Biochemist: The target is shikimate kinase from Chloroflexota, with the sequence MVTTRYIPVSDRNLILTGYTGPGQPAIGRRVAATLQRTFVNVDLQVEERQGMTIDDIRLRFGESRLKTLEAEVVHEALLYRSAVIRVGGQTLMRTGHYDRFVETGPVICLVASLDSVLQNLHLTLGARYHNPDERSLALGHVKREWAVRASPGIHEIDTTYMTEAEIADAVIDLWRQLVL

The starting minibinder is QARLTAEAQRFFRRLIRRARRALADSDDDGDGGEGGERVRIILDFFMSMTPEELEELFELFNQ

Predicted structure:
Amino acid sequence: MVTTRYIPVSDRNLILTGYTGPGQPAIGRRVAATLQRTFVNVDLQVEERQGMTIDDIRLRFGESRLKTLEAEVVHEALLYRSAVIRVGGQTLMRTGHYDRFVETGPVICLVASLDSVLQNLHLTLGARYHNPDERSLALGHVKREWAVRASPGIHEIDTTYMTEAEIADAVIDLWRQLVL
Amino acid sequence: QARLTAEAQRFFRRLIRRARRALADSDDDGDGGEGGERVRIILDFFMSMTPEELEELFELFNQ
Repeated sequence: MVTTRYIPVSDRNLILTGYTGPGQPAIGRRVAATLQRTFVNVDLQVEERQGMTIDDIRLRFGESRLKTLEAEVVHEALLYRSAVIRVGGQTLMRTGHYDRFVETGPVICLVASLDSVLQNLHLTLGARYHNPDERSLALGHVKREWAVRASPGIHEIDTTYMTEAEIADAVIDLWRQLVL
Repeated sequence: QARLTAEAQRFFRRLIRRARRALADSDDDGDGGEGGERVRIILDFFMSMTPEELEELFELFNQ
């Protein structure tokens, strides 16, 4: 086993996780384009292979099946070097995944304040947030994504009140500080 | 709100205060503008959620 100091800067990945909000799914793509690096979206690949969302996979087939599907995509993603890899917090929290990703490069977690998250839920759910079942699903999603913040060595960026461009710039600046 | 732990109550009071301060710093429309809408949304969630849901949010965001 080798440490990340054995991986040249040019080969190191940028691992992006955390909360991006429904209006900013393109942050990883923007970061990759700016760095002129390959973009890999782990959770999207899981969904594309199954033809449904991760939440639907969990509801229909259970946690065990979802874990297996995620592991397949994760194994493939871990072969990349010099890539920007977007992977969700719930996926990273599966046993062994975070440890393997962090060996390829820094893990940067986007976070937001609760008031920003609640405003986003209001925009997403509308009046449905008064429905306990709809609210429970949405809060469950937040909870699963937020768990990754406890990971050792993770780097957080508070994106509250930042534009997509500002977030991308902050991610790149932090990554360069961490590898260069 | 009286059904929450004292720590959770302080957290949510601070959240509301922070949101109102953000309104005062960047918006000259007063309570009727975007800042006022943000405060209203936060209060609506606070009044709509169960104490268990609020405690869970407190634990997630008080880190």

Structural biologist: All structures and outcomes here are computed, so each verdict reflects a prediction and no measured affinity.

Biochemist: The first candidate is F45N+L60M. What do those binder residues touch?

Structural biologist: F45, in helix 2, lies against the target's L118, L121, H122 and Y129, while L60, in helix 3, meets its K143 and W146. Predicted affinity falls, and the model cannot place the candidate reliably. A small polar asparagine probably suits that largely hydrophobic patch poorly, though the edits are not separated.

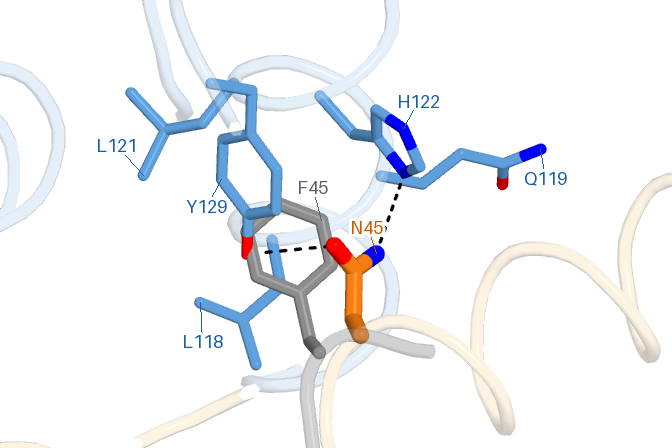
F45N beside target L118, L121, H122 and Y129, with the old side chain gray, the new one orange and target residues blue. The close-ups each come from a single predicted structure, whose polar contacts are dashed; a bond that most other predictions lack is treated as absent in the text.

Biochemist: What about F11Y+D44Y+S48K?

Structural biologist: F11, in helix 1, touches target L114. In helix 2, D44 hydrogen-bonds to target Y129, and S48 to target H130. This candidate is inferior by the score and has no dependable binding mode. It swaps small polar groups for bulky ones, and the lysine may be repelled by the target's nearby R135.

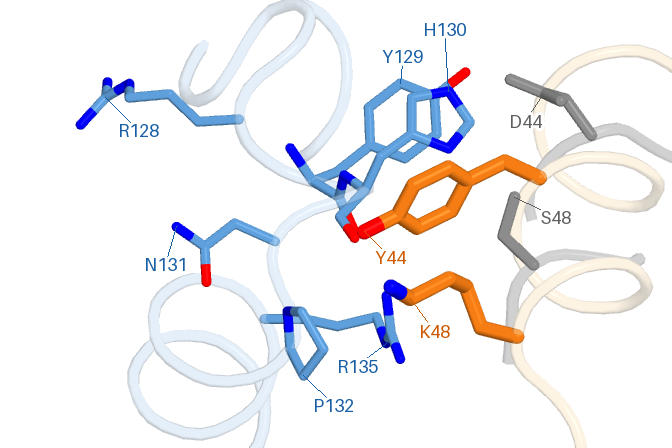
D44Y and S48K overlaid on the parent's pose, near target Y129, H130 and R135.

Biochemist: And F12V+E53Q+E56N?

Structural biologist: F12 rests on target L114, while E53 and E56, in helix 3, form salt bridges with target R135 and K143. The edits are predicted to weaken binding, leaving the docking uncertain. Neutral amides cannot replace those charge pairs, and valine offers less hydrophobic surface, so either loss could matter.

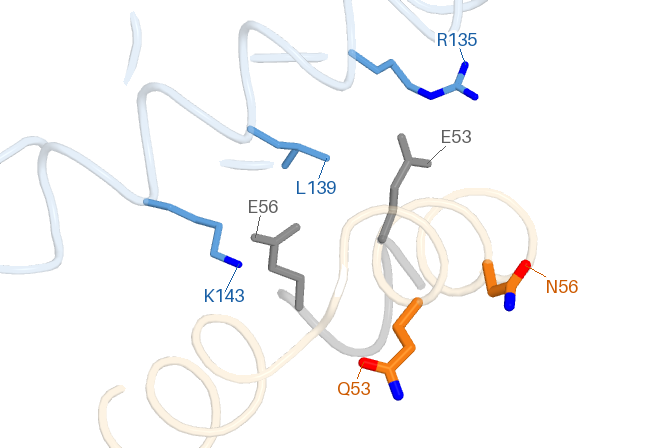
E53Q and E56N with target R135, L139 and K143.

Biochemist: How does E53N+L60P fare?

Structural biologist: Besides pairing with target R135, E53 touches target L139, and L60 leans on the target's K143 and W146. The candidate is less likely to bind, by the model, and finds no convincing position. The negative charge is gone again, and proline probably disrupts helix 3.

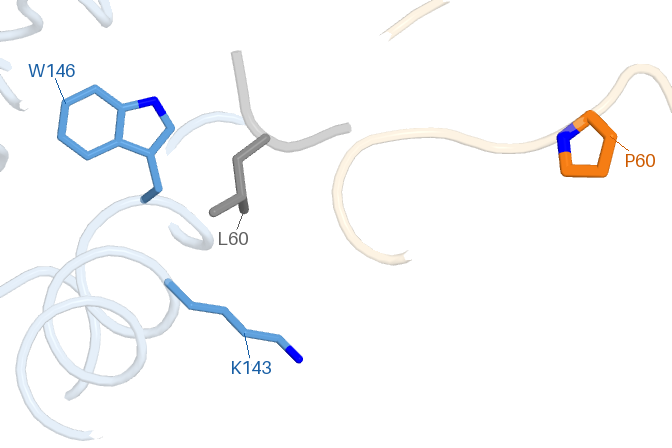
L60P overlaid on the parent's pose, beside target K143 and W146.

Biochemist: What happens with I42M+F45W?

Structural biologist: I42, in helix 2, contacts target D115, and F45 occupies the patch around target L118 and Y129. Predicted affinity rises sharply, and this becomes the parent sequence. M42 reaches target L118 as well as D115. W45 extends to target L125 and R135 and hydrogen-bonds to H122. Binder F46 also meets target L114, although some helix 1 contacts fade. The larger ring and its NH seem well matched to this patch, but methionine may share the credit.

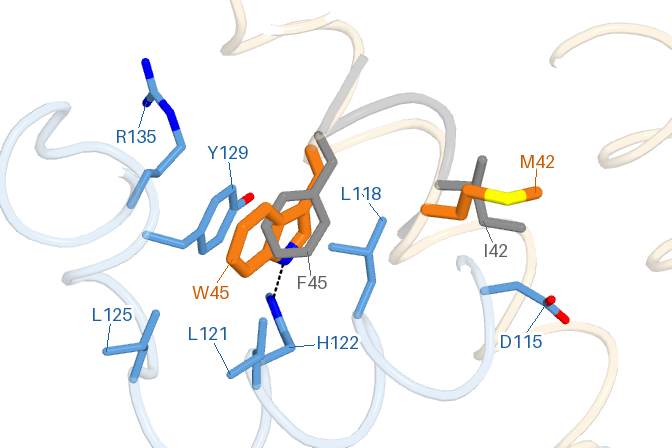
F45W and I42M among target D115, L118, L121, H122, L125, Y129 and R135.

Biochemist: Next is E34R+R38K+E53A.

Structural biologist: In helix 2, E34 only grazes target Q119, whereas R38 forms a salt bridge with target D115, hydrogen-bonds to Q119 and touches S116 and Y161. E53 pairs with target R135. This is expected to be a much weaker binder, with no trustworthy pose. Lysine keeps the charge but lacks arginine's broad hydrogen-bonding head, and alanine abandons a salt bridge. Both are plausible causes.

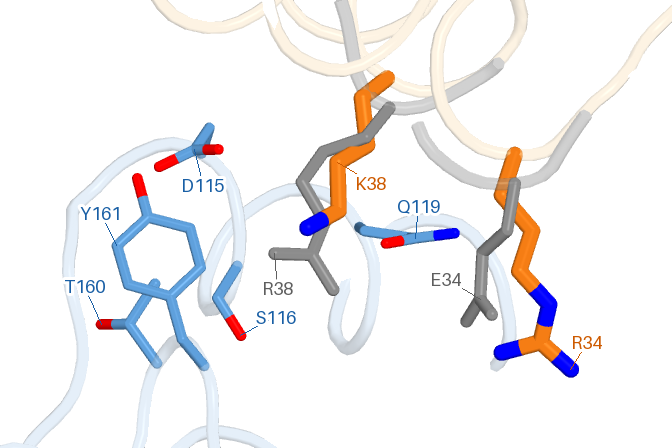
R38K and E34R near target D115, S116, Q119 and Y161.

Biochemist: What does F12W+L60F do?

Structural biologist: F12 touches target L114, and L60 now sits against target V142, K143 and W146. The result is far inferior by the score. Both new rings keep those partners, while binder L15 and F46 lose target L114. Extra bulk may shift the helices, but the contacts do not clearly explain so large a drop.

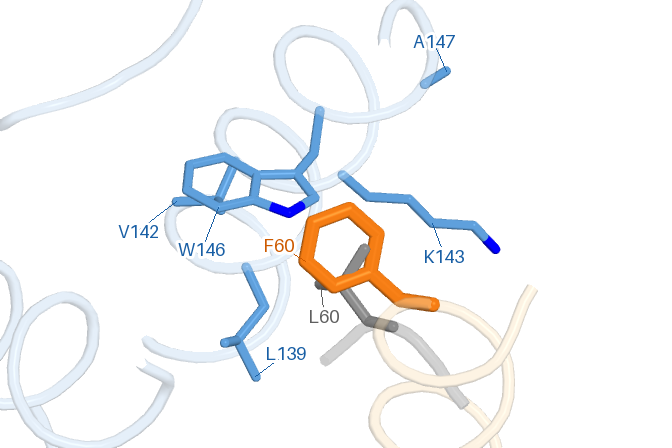
L60F beside target V142, K143 and W146.

Biochemist: And D44W+W45L+M49W?

Structural biologist: D44 brushes target Y129, W45 fills the hydrophobic patch and hydrogen-bonds to target H122, and M49, in the loop after helix 2, touches target R135. Predicted affinity falls steeply, and the placement becomes unreliable. Leucine has neither the reach nor the NH of W45, and tryptophans at neighboring positions apparently cannot compensate.

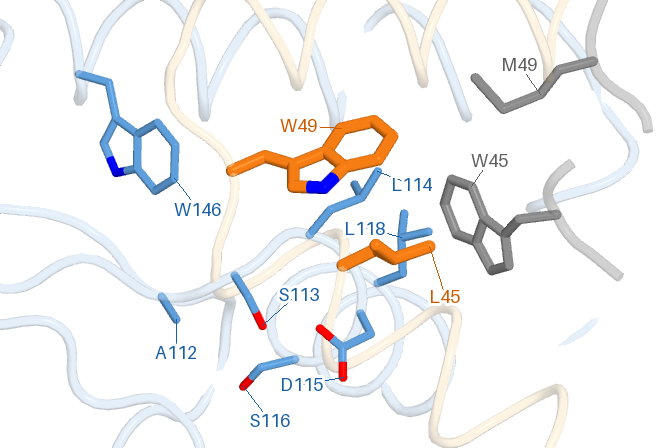
W45L and M49W overlaid on the parent's pose, with target L114, D115, L118 and W146.

Biochemist: What about I41N+W45V?

Structural biologist: I41, in helix 2, lies on target Q119 and H122, and W45 spans from target L118 to R135. The pair is predicted to weaken binding greatly. N41 retains only target H122. V45 touches target L121, H122 and Y129, but loses L118, L125, R135 and the hydrogen bond. The smaller side chains probably leave this surface underfilled.

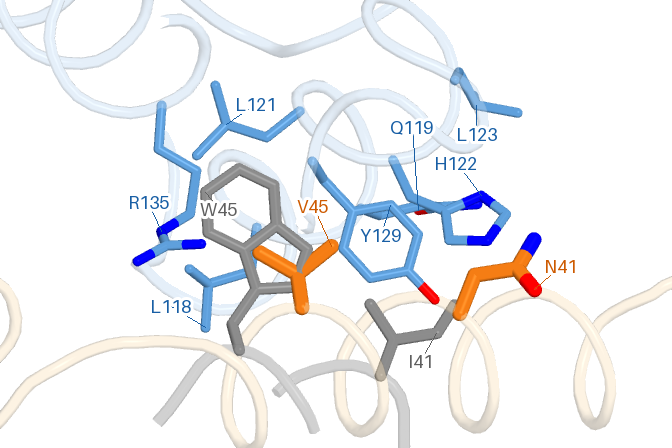
W45V and I41N near target L118, Q119, L121, H122, Y129 and R135.

Biochemist: How about Q9R+S48V?

Structural biologist: Q9, in helix 1, has no lasting target contact. S48 touches target Y129, hydrogen-bonds to H130 and makes a backbone hydrogen bond with R135. The candidate is superior by the score and takes over as the parent sequence. V48 keeps the backbone bond and nestles against all of those residues. Binder D44 gains hydrogen bonds to target Y129 and H130, while W45 loses its bond to target H122. R9 stays clear of the target, so valine's compact hydrophobic surface is the likelier cause, though it is not isolated.

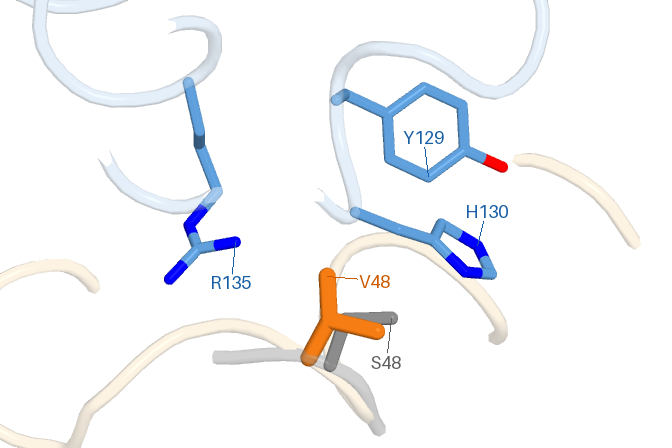
S48V with target Y129, H130 and R135.

Biochemist: Then A6P+E56D+L60M?

Structural biologist: A6, early in helix 1, is away from the interface. E56 pairs with target K143, while L60 touches target K143 and W146 and has a backbone hydrogen bond with W146. This candidate is more likely to bind, by the model, and is the new parent sequence. P6 makes no steady contact. D56 keeps the salt bridge and also lies against target K143, M60 adds target V142, and W45 regains its bond to target H122. A shorter acid and a flexible methionine may fit more snugly. L60M also appeared in the first candidate, where F45N may have masked any benefit.

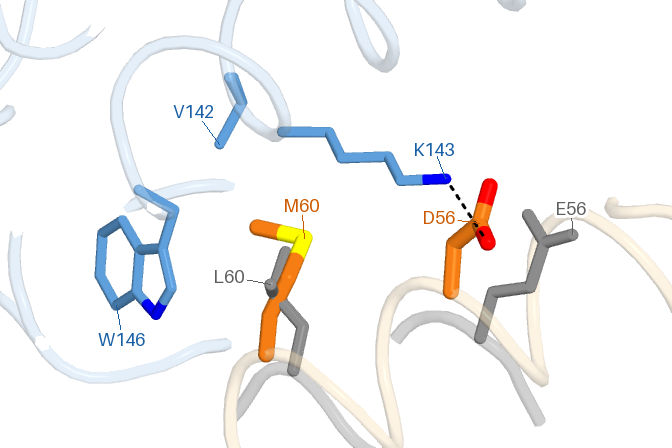
L60M and E56D beside target V142, K143 and W146.

Biochemist: What comes of F12L+M49E?

Structural biologist: Both make only glancing contact, F12 with target L114 and M49 with target R135 and L139. The candidate is expected to be a far weaker binder, and the model settles on no clear pose. Such light contacts do not explain that. F12 may support the binder's fold, or a charge at 49 may sit badly near target L139.

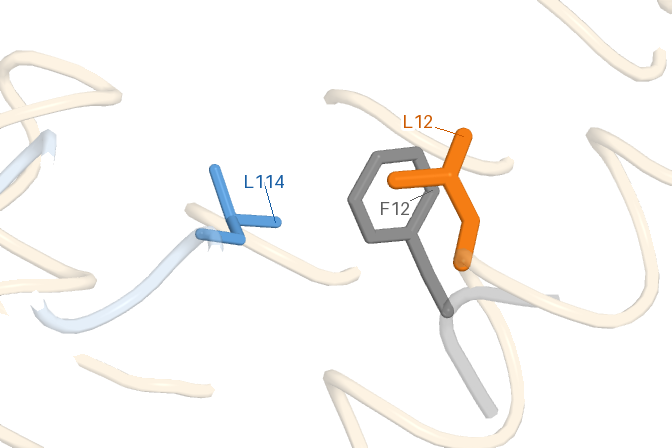
F12L overlaid on the parent's pose, near target L114.

Biochemist: And L15S+D31A+D44A?

Structural biologist: L15, in helix 1, skims target L114, the loop residue D31 has no regular target partner, and D44 brushes target Y129. Predicted affinity falls. S15 still skims target L114 and A44 rests on target Y129, so the interface changes little. Serine may weaken the hydrophobic packing between the binder's helices.

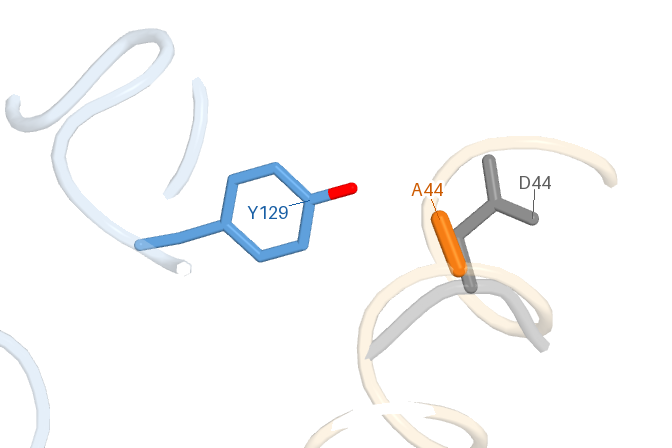
D44A beside target Y129.

Biochemist: What about F11L+D29P?

Structural biologist: Neither helix 1 residue holds a steady target contact in the parent sequence. This candidate is markedly inferior by the score. The replacements make none either, and binder M42 gains target L114, which hardly explains the decline. Losing the aromatic ring or constraining the backbone with proline might disturb the fold.

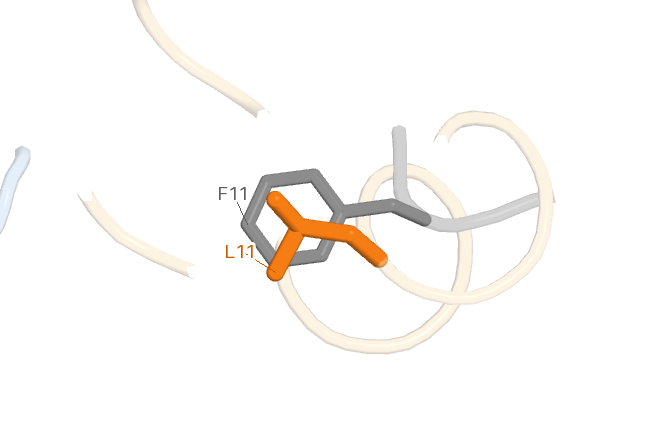
F11L, with no target residue close enough to be drawn.

Biochemist: How does L15S+G33E+N62G do?

Structural biologist: L15 lightly touches target L114, while G33 and N62 are loop residues without steady target partners. These edits are predicted to weaken binding. The new residues' contacts are much the same, and binder F11 and F12 even gain target L114. Both candidates carrying L15S decline, which suggests a structural role for leucine without proving it.

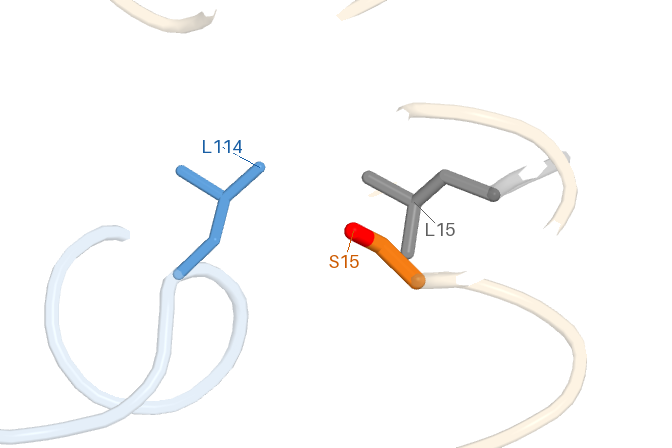
L15S near target L114.

Biochemist: And R3G+D44A?

Structural biologist: R3, near the binder's N terminus, is off the interface, and D44 just reaches target Y129. Predicted affinity is essentially unchanged, so the parent sequence stays. G3 makes no steady contact, and A44 grazes the same tyrosine. The acid at 44 seems dispensable, which points to the other edits in L15S+D31A+D44A as the cause of that decline.

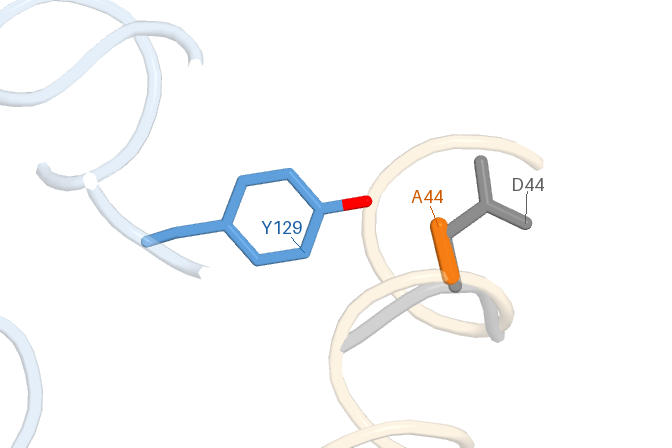
D44A next to target Y129.

Biochemist: What happens with R38D+E53K?

Structural biologist: R38 lies against target D115, S116 and Q119, and E53 touches target L139 and pairs with R135. The candidate is much less likely to bind, by the model, and has no reliable docking. Each reversal probably brings like charges together, aspartate by target D115 and lysine by target R135.

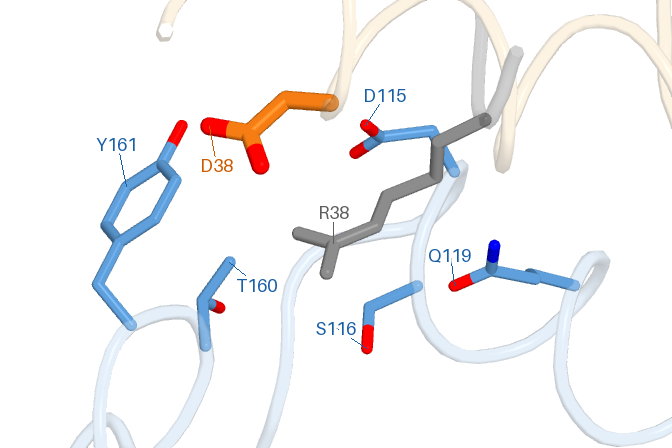
R38D overlaid on the parent's pose, near target D115, S116 and Q119.

Biochemist: Which design comes out best overall?

Structural biologist: The one carrying A6P+Q9R+I42M+F45W+S48V+E56D+L60M. It is far superior to the start by the score, and its interface is predicted with confidence. Its sequence is QARLTPEARRFFRRLIRRARRALADSDDDGDGGEGGERVRIMLDWFMVMTPEELEDLFEMFNQ

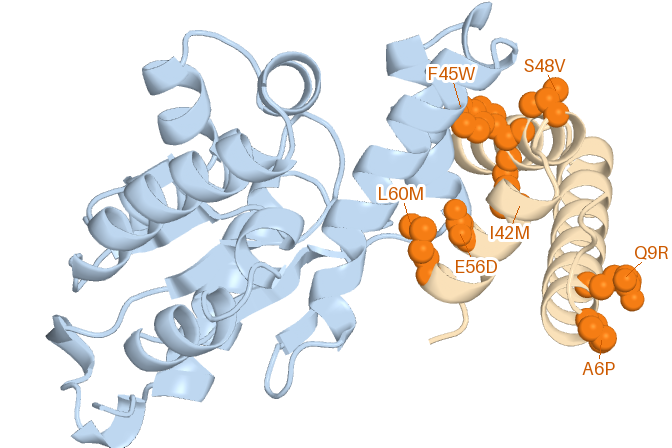
The final complex, with the target pale blue, the binder pale orange and side chains that differ from the start as orange spheres.

Biochemist: So what does this target want from a binder?

Structural biologist: The predictions favor an interface carried by helices 2 and 3, centered on a large aromatic at binder position 45. Tryptophan there covers the target's patch of L118, L121, L125 and Y129 and hydrogen-bonds to H122. Around it they favor hydrophobic I41 and M42 and a compact valine at 48. Binder F46, L57 and F61 cover target L114, while a flexible methionine at 60 fits target V142, K143 and W146.

They also favor complementary charges, with arginine at 38 near target D115, glutamate at 53 for target R135, and an acid at 56 for target K143. Position 44 tolerates alanine.

They disfavor shrinking residue 45, removing or reversing those charges, and putting proline or phenylalanine at 60. Binder F11, F12, L15 and M49 look safest left alone despite their sparse target contacts. Since every candidate combines edits, these preferences for single positions remain inferences.